Side-chain changes in a minibinder against UPF0102 protein DCX01_04480

The target was the UPF0102 protein DCX01_04480 from Bacteroidota. Its binding site combined an acidic helix, a neighbouring loop and strand, and a largely hydrophobic C-terminal tail.

Target sequence: MPPQRIRTSLKSYVVHPKSTNNVSQHKQQLGKEGEEIATAHLIKEKYKILARNYRSGRAEIDIVAMKDDLIIIVEVKTRETDKYGNPEESVGTGKINMLAQGAEDFMLDKDLHNNVRYDIISIIKNQYKTDVHHLIDAFWPGLY

Starting binder, 70 residues: MADEIIKRFLSNRSLLKEYEIKGNKVFILGEVDGKPLVYEGDVNTDDEKEVYNFLQRVYLALKREERKSQ

Predicted structure:
Amino acid sequence: MPPQRIRTSLKSYVVHPKSTNNVSQHKQQLGKEGEEIATAHLIKEKYKILARNYRSGRAEIDIVAMKDDLIIIVEVKTRETDKYGNPEESVGTGKINMLAQGAEDFMLDKDLHNNVRYDIISIIKNQYKTDVHHLIDAFWPGLY
Amino acid sequence: MADEIIKRFLSNRSLLKEYEIKGNKVFILGEVDGKPLVYEGDVNTDDEKEVYNFLQRVYLALKREERKSQ
Repeated sequence: MPPQRIRTSLKSYVVHPKSTNNVSQHKQQLGKEGEEIATAHLIKEKYKILARNYRSGRAEIDIVAMKDDLIIIVEVKTRETDKYGNPEESVGTGKINMLAQGAEDFMLDKDLHNNVRYDIISIIKNQYKTDVHHLIDAFWPGLY
Repeated sequence: MADEIIKRFLSNRSLLKEYEIKGNKVFILGEVDGKPLVYEGDVNTDDEKEVYNFLQRVYLALKREERKSQ
């Protein structure tokens, strides 16, 4: 006899569906679409994709690419609307430090000696448009 | 300027001990497991990104030396 009957939940009750579950899945799908769009943009612009979703410790890098003997660390930002302004075209100090640590780890792991550049790809994607704005050399660590 | 950037870069990285600027050359003293290591490069000290790139290359070289000694 399965002993799982001792889990007699005294009552089941309807938990109101949280709209956050639908929003979380939508944001995850939008983020995946944004990263695909950014990757396609980089390939079209003759970048070589070295890694996607690279993780080392606490660091997470959306895309690592290469062009013209540079290693490019790409942060992708995606939104559905520009009514609150464009997607953020800057990165906070904590994120900058995290990306720099991730870049160092990537360079060490791959035994790479190239200079590193940090880019932002900002995307607005909705039913009316897909706008891609590639900010080359958008930030650099070391002064924050 | 270059002094400020280098001082801040060194202050957060214990492997980097001292620096010196002589004209267009920058010298960085590092230490790994008690072994002093000196790196030098020709750097346009008026170019903040060039200074940072040099410091990063030095730091990665030191981290590679640290990994070898582990």

The binder's second helix supplied most of the starting interface, running from target D137 and W140 to the target helix bearing E104, L108 and D109. Its first helix reached target L143 in the tail. All structures and binding effects described here were predicted by computation, not measured. Each mutant was built on and compared with the reference, the best design up to that point.

1. Introduced together, I5V and L60F were a large predicted improvement for binding. In the second helix, L60 had rested against target E104, M107 and L108, whereas F60 met E104 and reached V116 on the strand. Position 5, in the first helix, stayed at the fringe of the tail. Binder E48 and Y52 gained hydrogen bonds to target Y144 and the P141 backbone, respectively. The ring may have filled the space between helix and strand, although neither change was tested alone. This mutant became the reference.

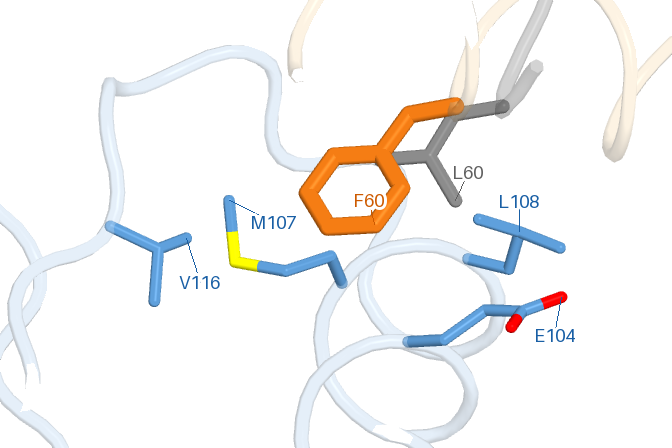
Binder L60F beside target E104, M107, L108 and V116, with the old side chain gray, the new one orange and target residues blue. The close-ups each come from a single predicted structure, whose polar contacts are dashed; only those that persist from model to model count as bonds in the text.

2. With K49N and R64H engineered in, the target was predicted to find the binder a looser partner. Early in the second helix, N49 kept the lysine's contact with target W140 but lost its salt bridge to D137. Near the far end, H64 preserved the hydrogen bond to the target L112 backbone but not the salt bridge to D111. Removing positive charge opposite these acidic residues was the likely cost.

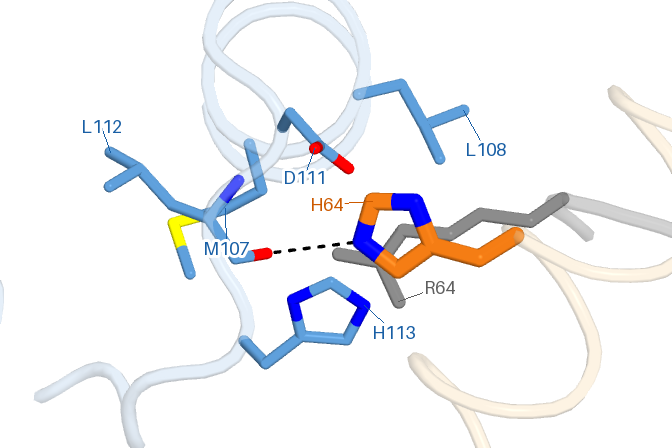
Binder R64H with target L108, D111, L112 and H113.

3. The combination of F9I, Q56F and R64Y was a large computed loss for binding. In the reference, F9 had grazed target L143, Q56 had hydrogen-bonded to the target V116 backbone, and R64 had engaged the target loop from D111 to H113. The mutant could not be placed reliably, so its contacts offered no explanation. Phenylalanine cannot replace a glutamine side chain's hydrogen bond, which may have contributed.

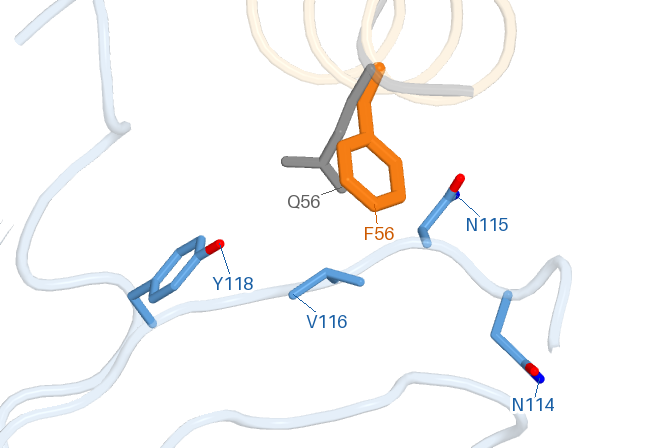
Binder Q56F near target N115, V116 and Y118, with the mutant laid onto the reference pose.

4. For R8M with R64N, the predicted direction of binding was sharply downward. In the first helix, M8 still lay against target L143 but lacked the arginine's hydrogen bond to its backbone. N64 only brushed target L108, giving up the contacts with D111, L112 and H113. Asparagine was probably too short to reach that loop, though its effect could not be separated from that of R8M.

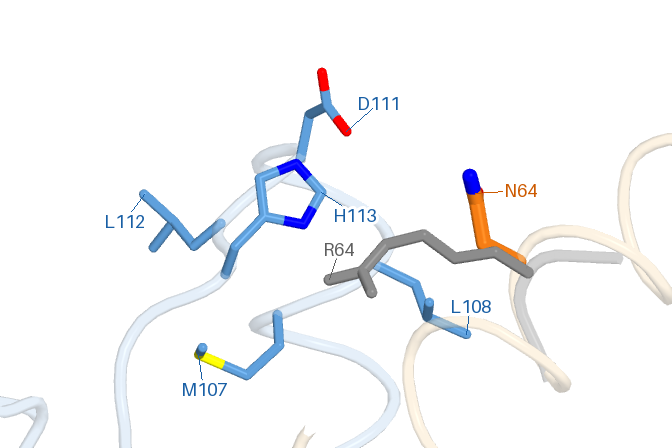
Binder R64N with target L108, D111, L112 and H113.

5. Introduced into the reference, F60H and R67E were a major setback for modelled binding. H60 made only glancing contact where phenylalanine had sat against target E104 and V116. At the end of the second helix, E67 lost the arginine's salt bridge to target D109 and most of its contact with L108. Binder K63 also lost its pairing with target E104. A more polar ring and an added negative charge seemed poorly suited to this acidic, partly hydrophobic surface.

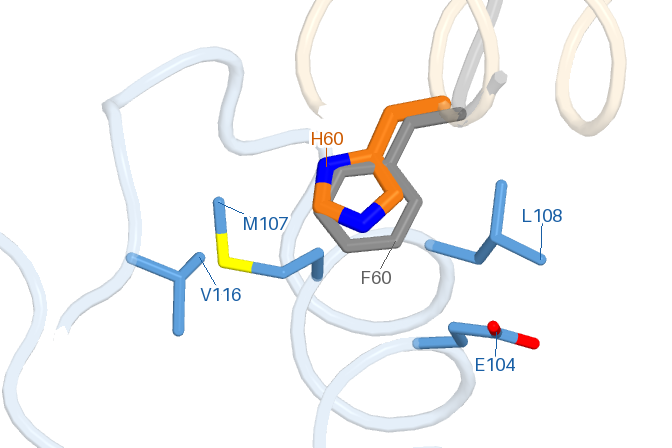
Binder F60H facing target E104, M107, L108 and V116.

6. Carrying R8H and K49A, the binder was expected to be a much looser partner. H8 stayed against target L143 and added contact with Y144, moving its backbone hydrogen bond to that residue. A49 still touched target W140 but could not pair with D137. Since position 8 remained engaged, the missing salt bridge was the more obvious suspect.

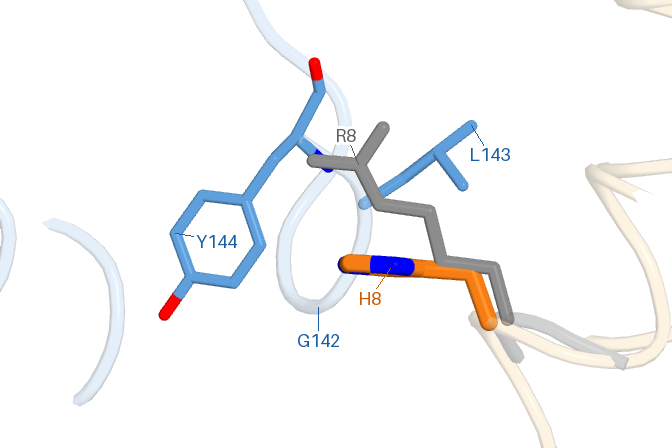
Binder R8H beside target G142, L143 and Y144.

7. E48K with K49E was a large predicted loss for binding. Both new side chains remained against target W140, but K48 lost the hydrogen bond to Y144, and E49 put a negative charge beside its former partner, target D137. The swap preserved the binder's net charge, suggesting that the placement of each charge mattered.

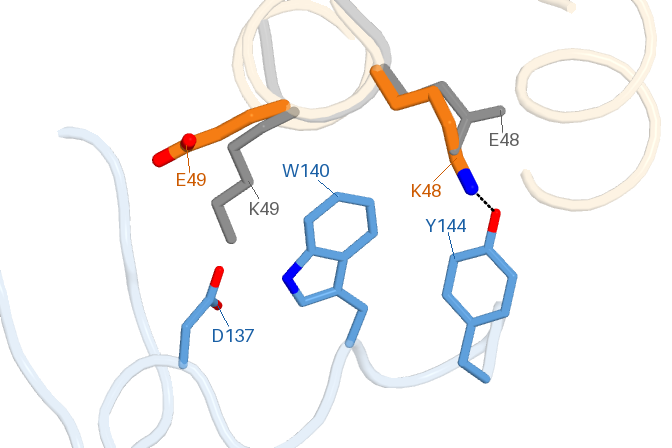
Binder E48K and K49E with target D137, W140 and Y144.

8. For V5I, K63R and R64H together, computed binding moved steeply downward. I5 made fuller contact with target L143, and R63 kept the salt bridge to target E104 while reaching L108. H64, however, retained only target L108 and let go of the adjoining loop, and binder E48 lost its hydrogen bond to target Y144. The added packing apparently did not make up for these losses.

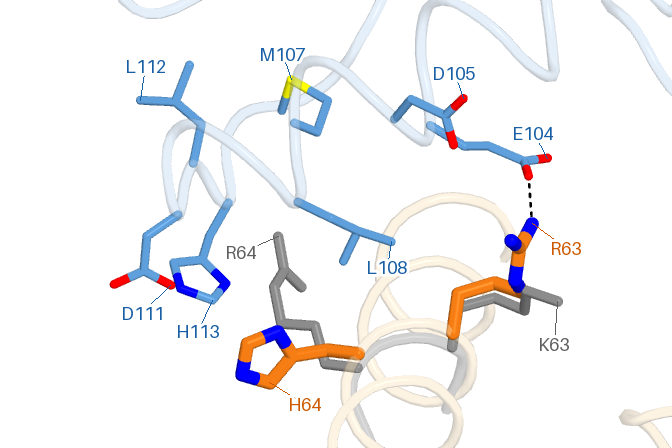
Binder K63R and R64H near target E104, L108, D111, L112 and H113.

9. Placed in the reference, E48R and R64Y were a severe setback for predicted binding. R48 kept contact with target W140 but lost the hydrogen bond to Y144. Y64 leaned on target D111 without the arginine's salt bridge, backbone hydrogen bond or contacts with L108 and H113. A rigid ring seemed a poor substitute for a flexible, charged donor, although the charge reversal at 48 may have shared the blame.

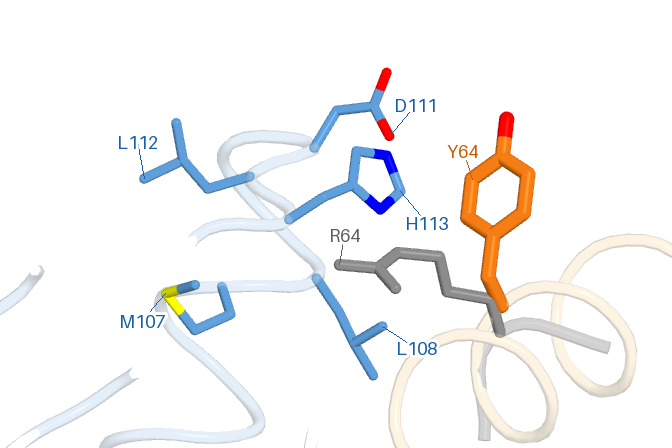
Binder R64Y with target L108, D111, L112 and H113.

10. With R8I and N53Y engineered in, the target was predicted to find the binder a tighter partner. In the second helix, N53 had touched only target N115, while Y53 also reached target L70 on a strand. I8 stayed against target L143 without the arginine's hydrogen bond. Added hydrophobic contact plausibly outweighed both that loss and the loss of the salt bridge between binder R64 and target D111. Both changes entered the reference.

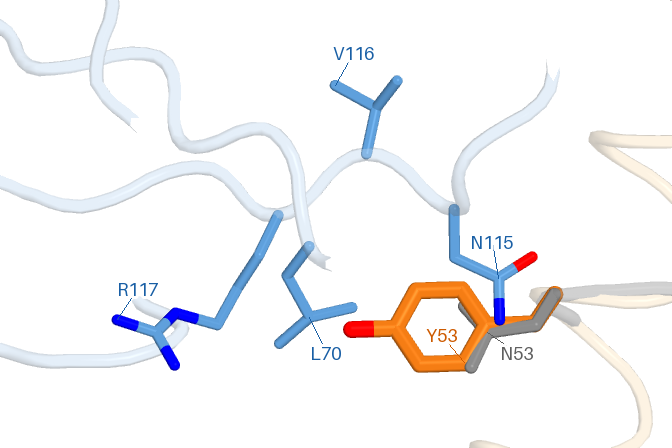
Binder N53Y beside target L70, N115, V116 and R117.

11. I8A with Y53D was a modelled loss for binding. A8 only skimmed target G142 and L143, and D53 kept target N115 but no longer reached L70. Binder R64 regained its salt bridge to target D111, which was evidently not enough. The result suggested that nonpolar bulk was useful at one or both changed positions.

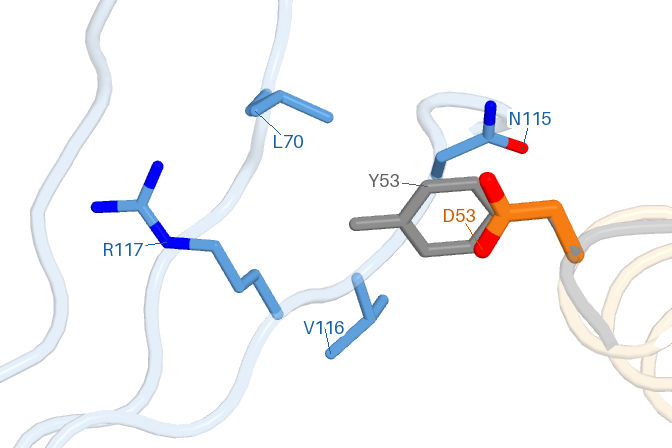
Binder Y53D beside target L70, N115, V116 and R117.

12. For V5W with K49V, the expected direction of binding was strongly downward. W5 touched target L143, as valine did in this reference, and found no new partner. V49 kept target W140 but gave up the D137 salt bridge, and binder Y52 lost its hydrogen bond to the target P141 backbone. Contact with W140 again seemed insufficient at position 49, and the bulky tryptophan may also have disturbed the tail.

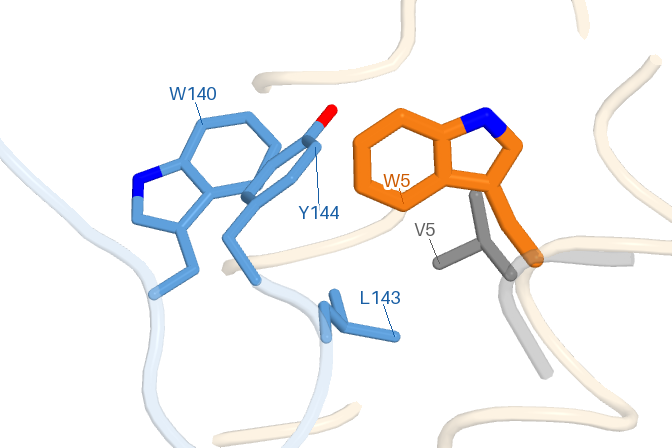
Binder V5W near target W140, L143 and Y144.

13. Introduced together, F9Y and F60A were a large setback for computed binding. F9 had lightly touched the tail and F60 had covered target E104, M107 and V116, but neither replacement held a consistent contact. The binder shifted, taking its V5 and I8 off target L143 and breaking the salt bridge from its R67 to target D109. This fitted a role for a large side chain at 60 in seating the helix, though F9Y was not ruled out.

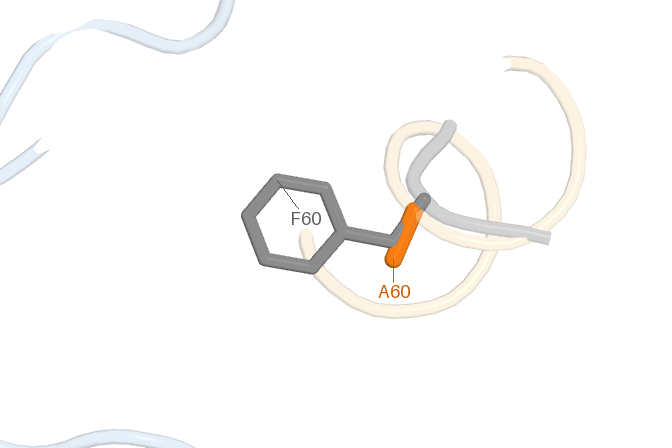
Binder F60A, with the old binder laid onto the new pose and no target residue close enough to draw.

14. Given V5I and Y53F, the binder was predicted to be an essentially unchanged partner. I5 met target L143 as valine had, and F53 retained the tyrosine's contacts with target L70 and N115. The hydroxyl therefore appeared dispensable. Neither change was adopted from this mutant.

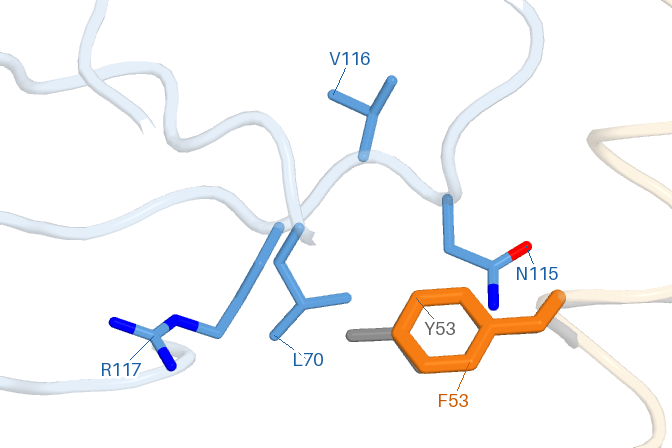
Binder Y53F with target L70, N115, V116 and R117.

15. The set of Y53F, F60L and K63R was about binding-neutral in the prediction. F53 kept the same partners, while L60 exchanged target V116 for L108. R63 paired with target D105 as well as E104 and also touched L108. Leucine thus seemed workable at 60 in this setting, perhaps because the extra contacts at 63 compensated for the missing ring. The reference stayed as it was.

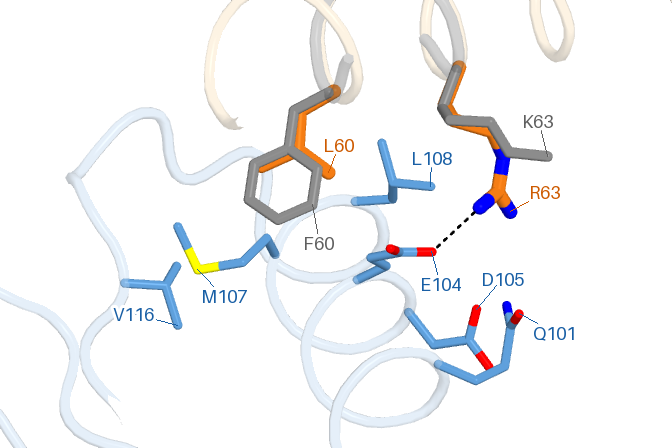
Binder F60L and K63R facing target E104, D105, M107, L108 and V116.

16. For V5I, R13K and Y53F together, the predicted direction of binding was upward. I5 and F53 kept their predecessors' partners. K13, in a binder loop, only grazed target G142, where arginine had grazed P141 too. Nearby, binder F9 settled against target G142 and L143, and binder N12 against G142. Only R13K distinguished this design from mutant 14, so it appeared to make the difference, perhaps indirectly by letting its neighbours approach the tail. All three changes were carried forward.

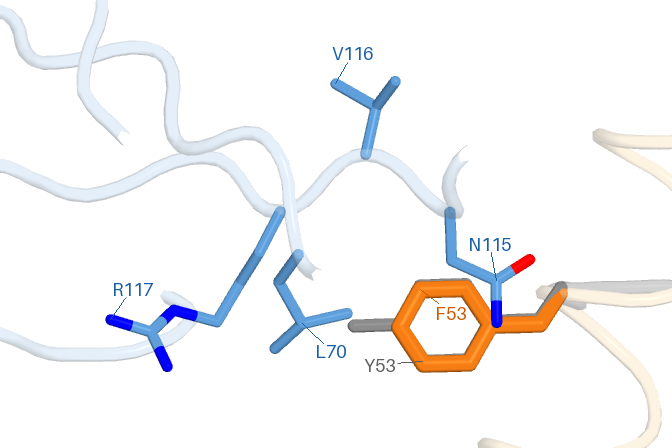
Binder Y53F beside target L70, N115, V116 and R117.

17. Introduced into this reference, F60W and R67K were a major predicted setback for binding. W60 kept target E104 and V116 but lost M107. K67, although still positive, lost the salt bridge to target D109 and scarcely reached L108. Binder Y59 also lost a hydrogen bond to target E104. Tryptophan may have been too bulky, lysine too short, or both.

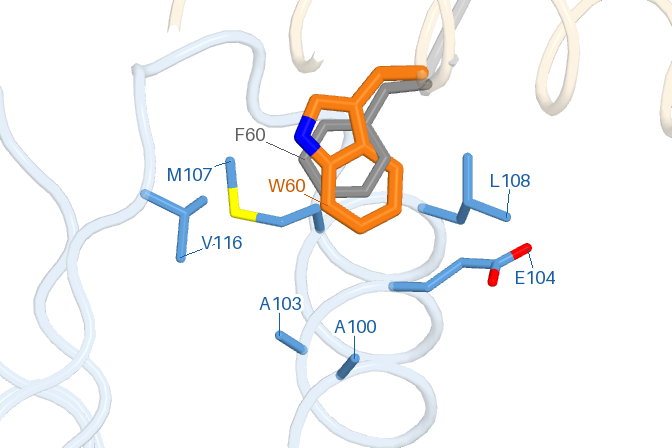
Binder F60W among target A100, A103, E104, M107, L108 and V116.

18. With I5V, E48R and F60Q engineered in, the target was expected to find the binder a far looser partner. V5 and R48 retained contact with target L143 and W140, respectively. Q60 lost target V116 and only brushed the target helix, while binder Y59 and K63 each lost an interaction with E104. As with histidine, a polar side chain seemed unable to replace the phenylalanine's packing, although E48R may also have hurt.

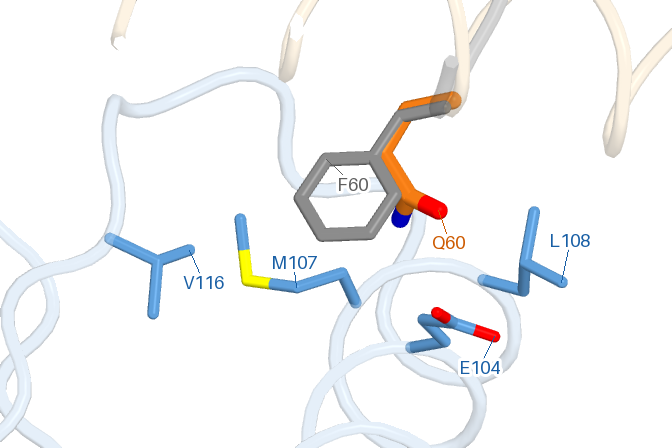
Binder F60Q facing target E104, M107, L108 and V116.

The best design overall was mutant 16, which differed from the start by R8I, R13K, N53F and L60F, position 5 having returned to isoleucine. It was predicted to bind far better than the starting binder, and its interface was modelled with confidence.

Final sequence: MADEIIKIFLSNKSLLKEYEIKGNKVFILGEVDGKPLVYEGDVNTDDEKEVYFFLQRVYFALKREERKSQ

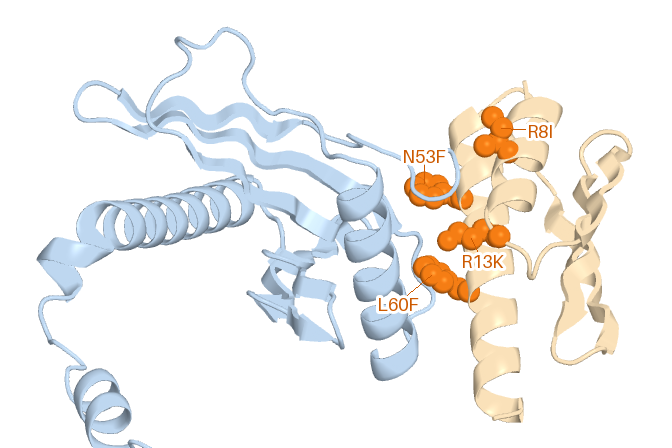
The final complex, with the target pale blue, the binder pale orange and side chains that differ from the start as orange spheres.

Against this target, the predictions favored a helix with a hydrophobic middle and positive charges toward both ends. In the middle, binder F60 covered target E104, M107 and V116, with leucine tolerated alongside K63R, and either phenylalanine or tyrosine at 53 reached target L70. Binder K49, K63 and R67 paired with target D137, E104 and D109, respectively. Binder R64 held target L108, H113 and the L112 backbone, even without a salt bridge to D111, while binder Y52 and Q56 hydrogen-bonded to the target backbone at P141 and V116. Along the tail, the favored arrangement put binder E48, K49 and Y52 against target W140, nonpolar side chains at 5, 8 and 9 against target L143, and lysine at 13 nearby.

The predictions disfavored designs that removed the positive charge at 49, reversed the charge at 48, replaced R64 or R67, or put a tiny, polar or oversized residue at 60. Because these changes always came with others, the recurring patterns at 49, 60 and 64 were the firmest guidance.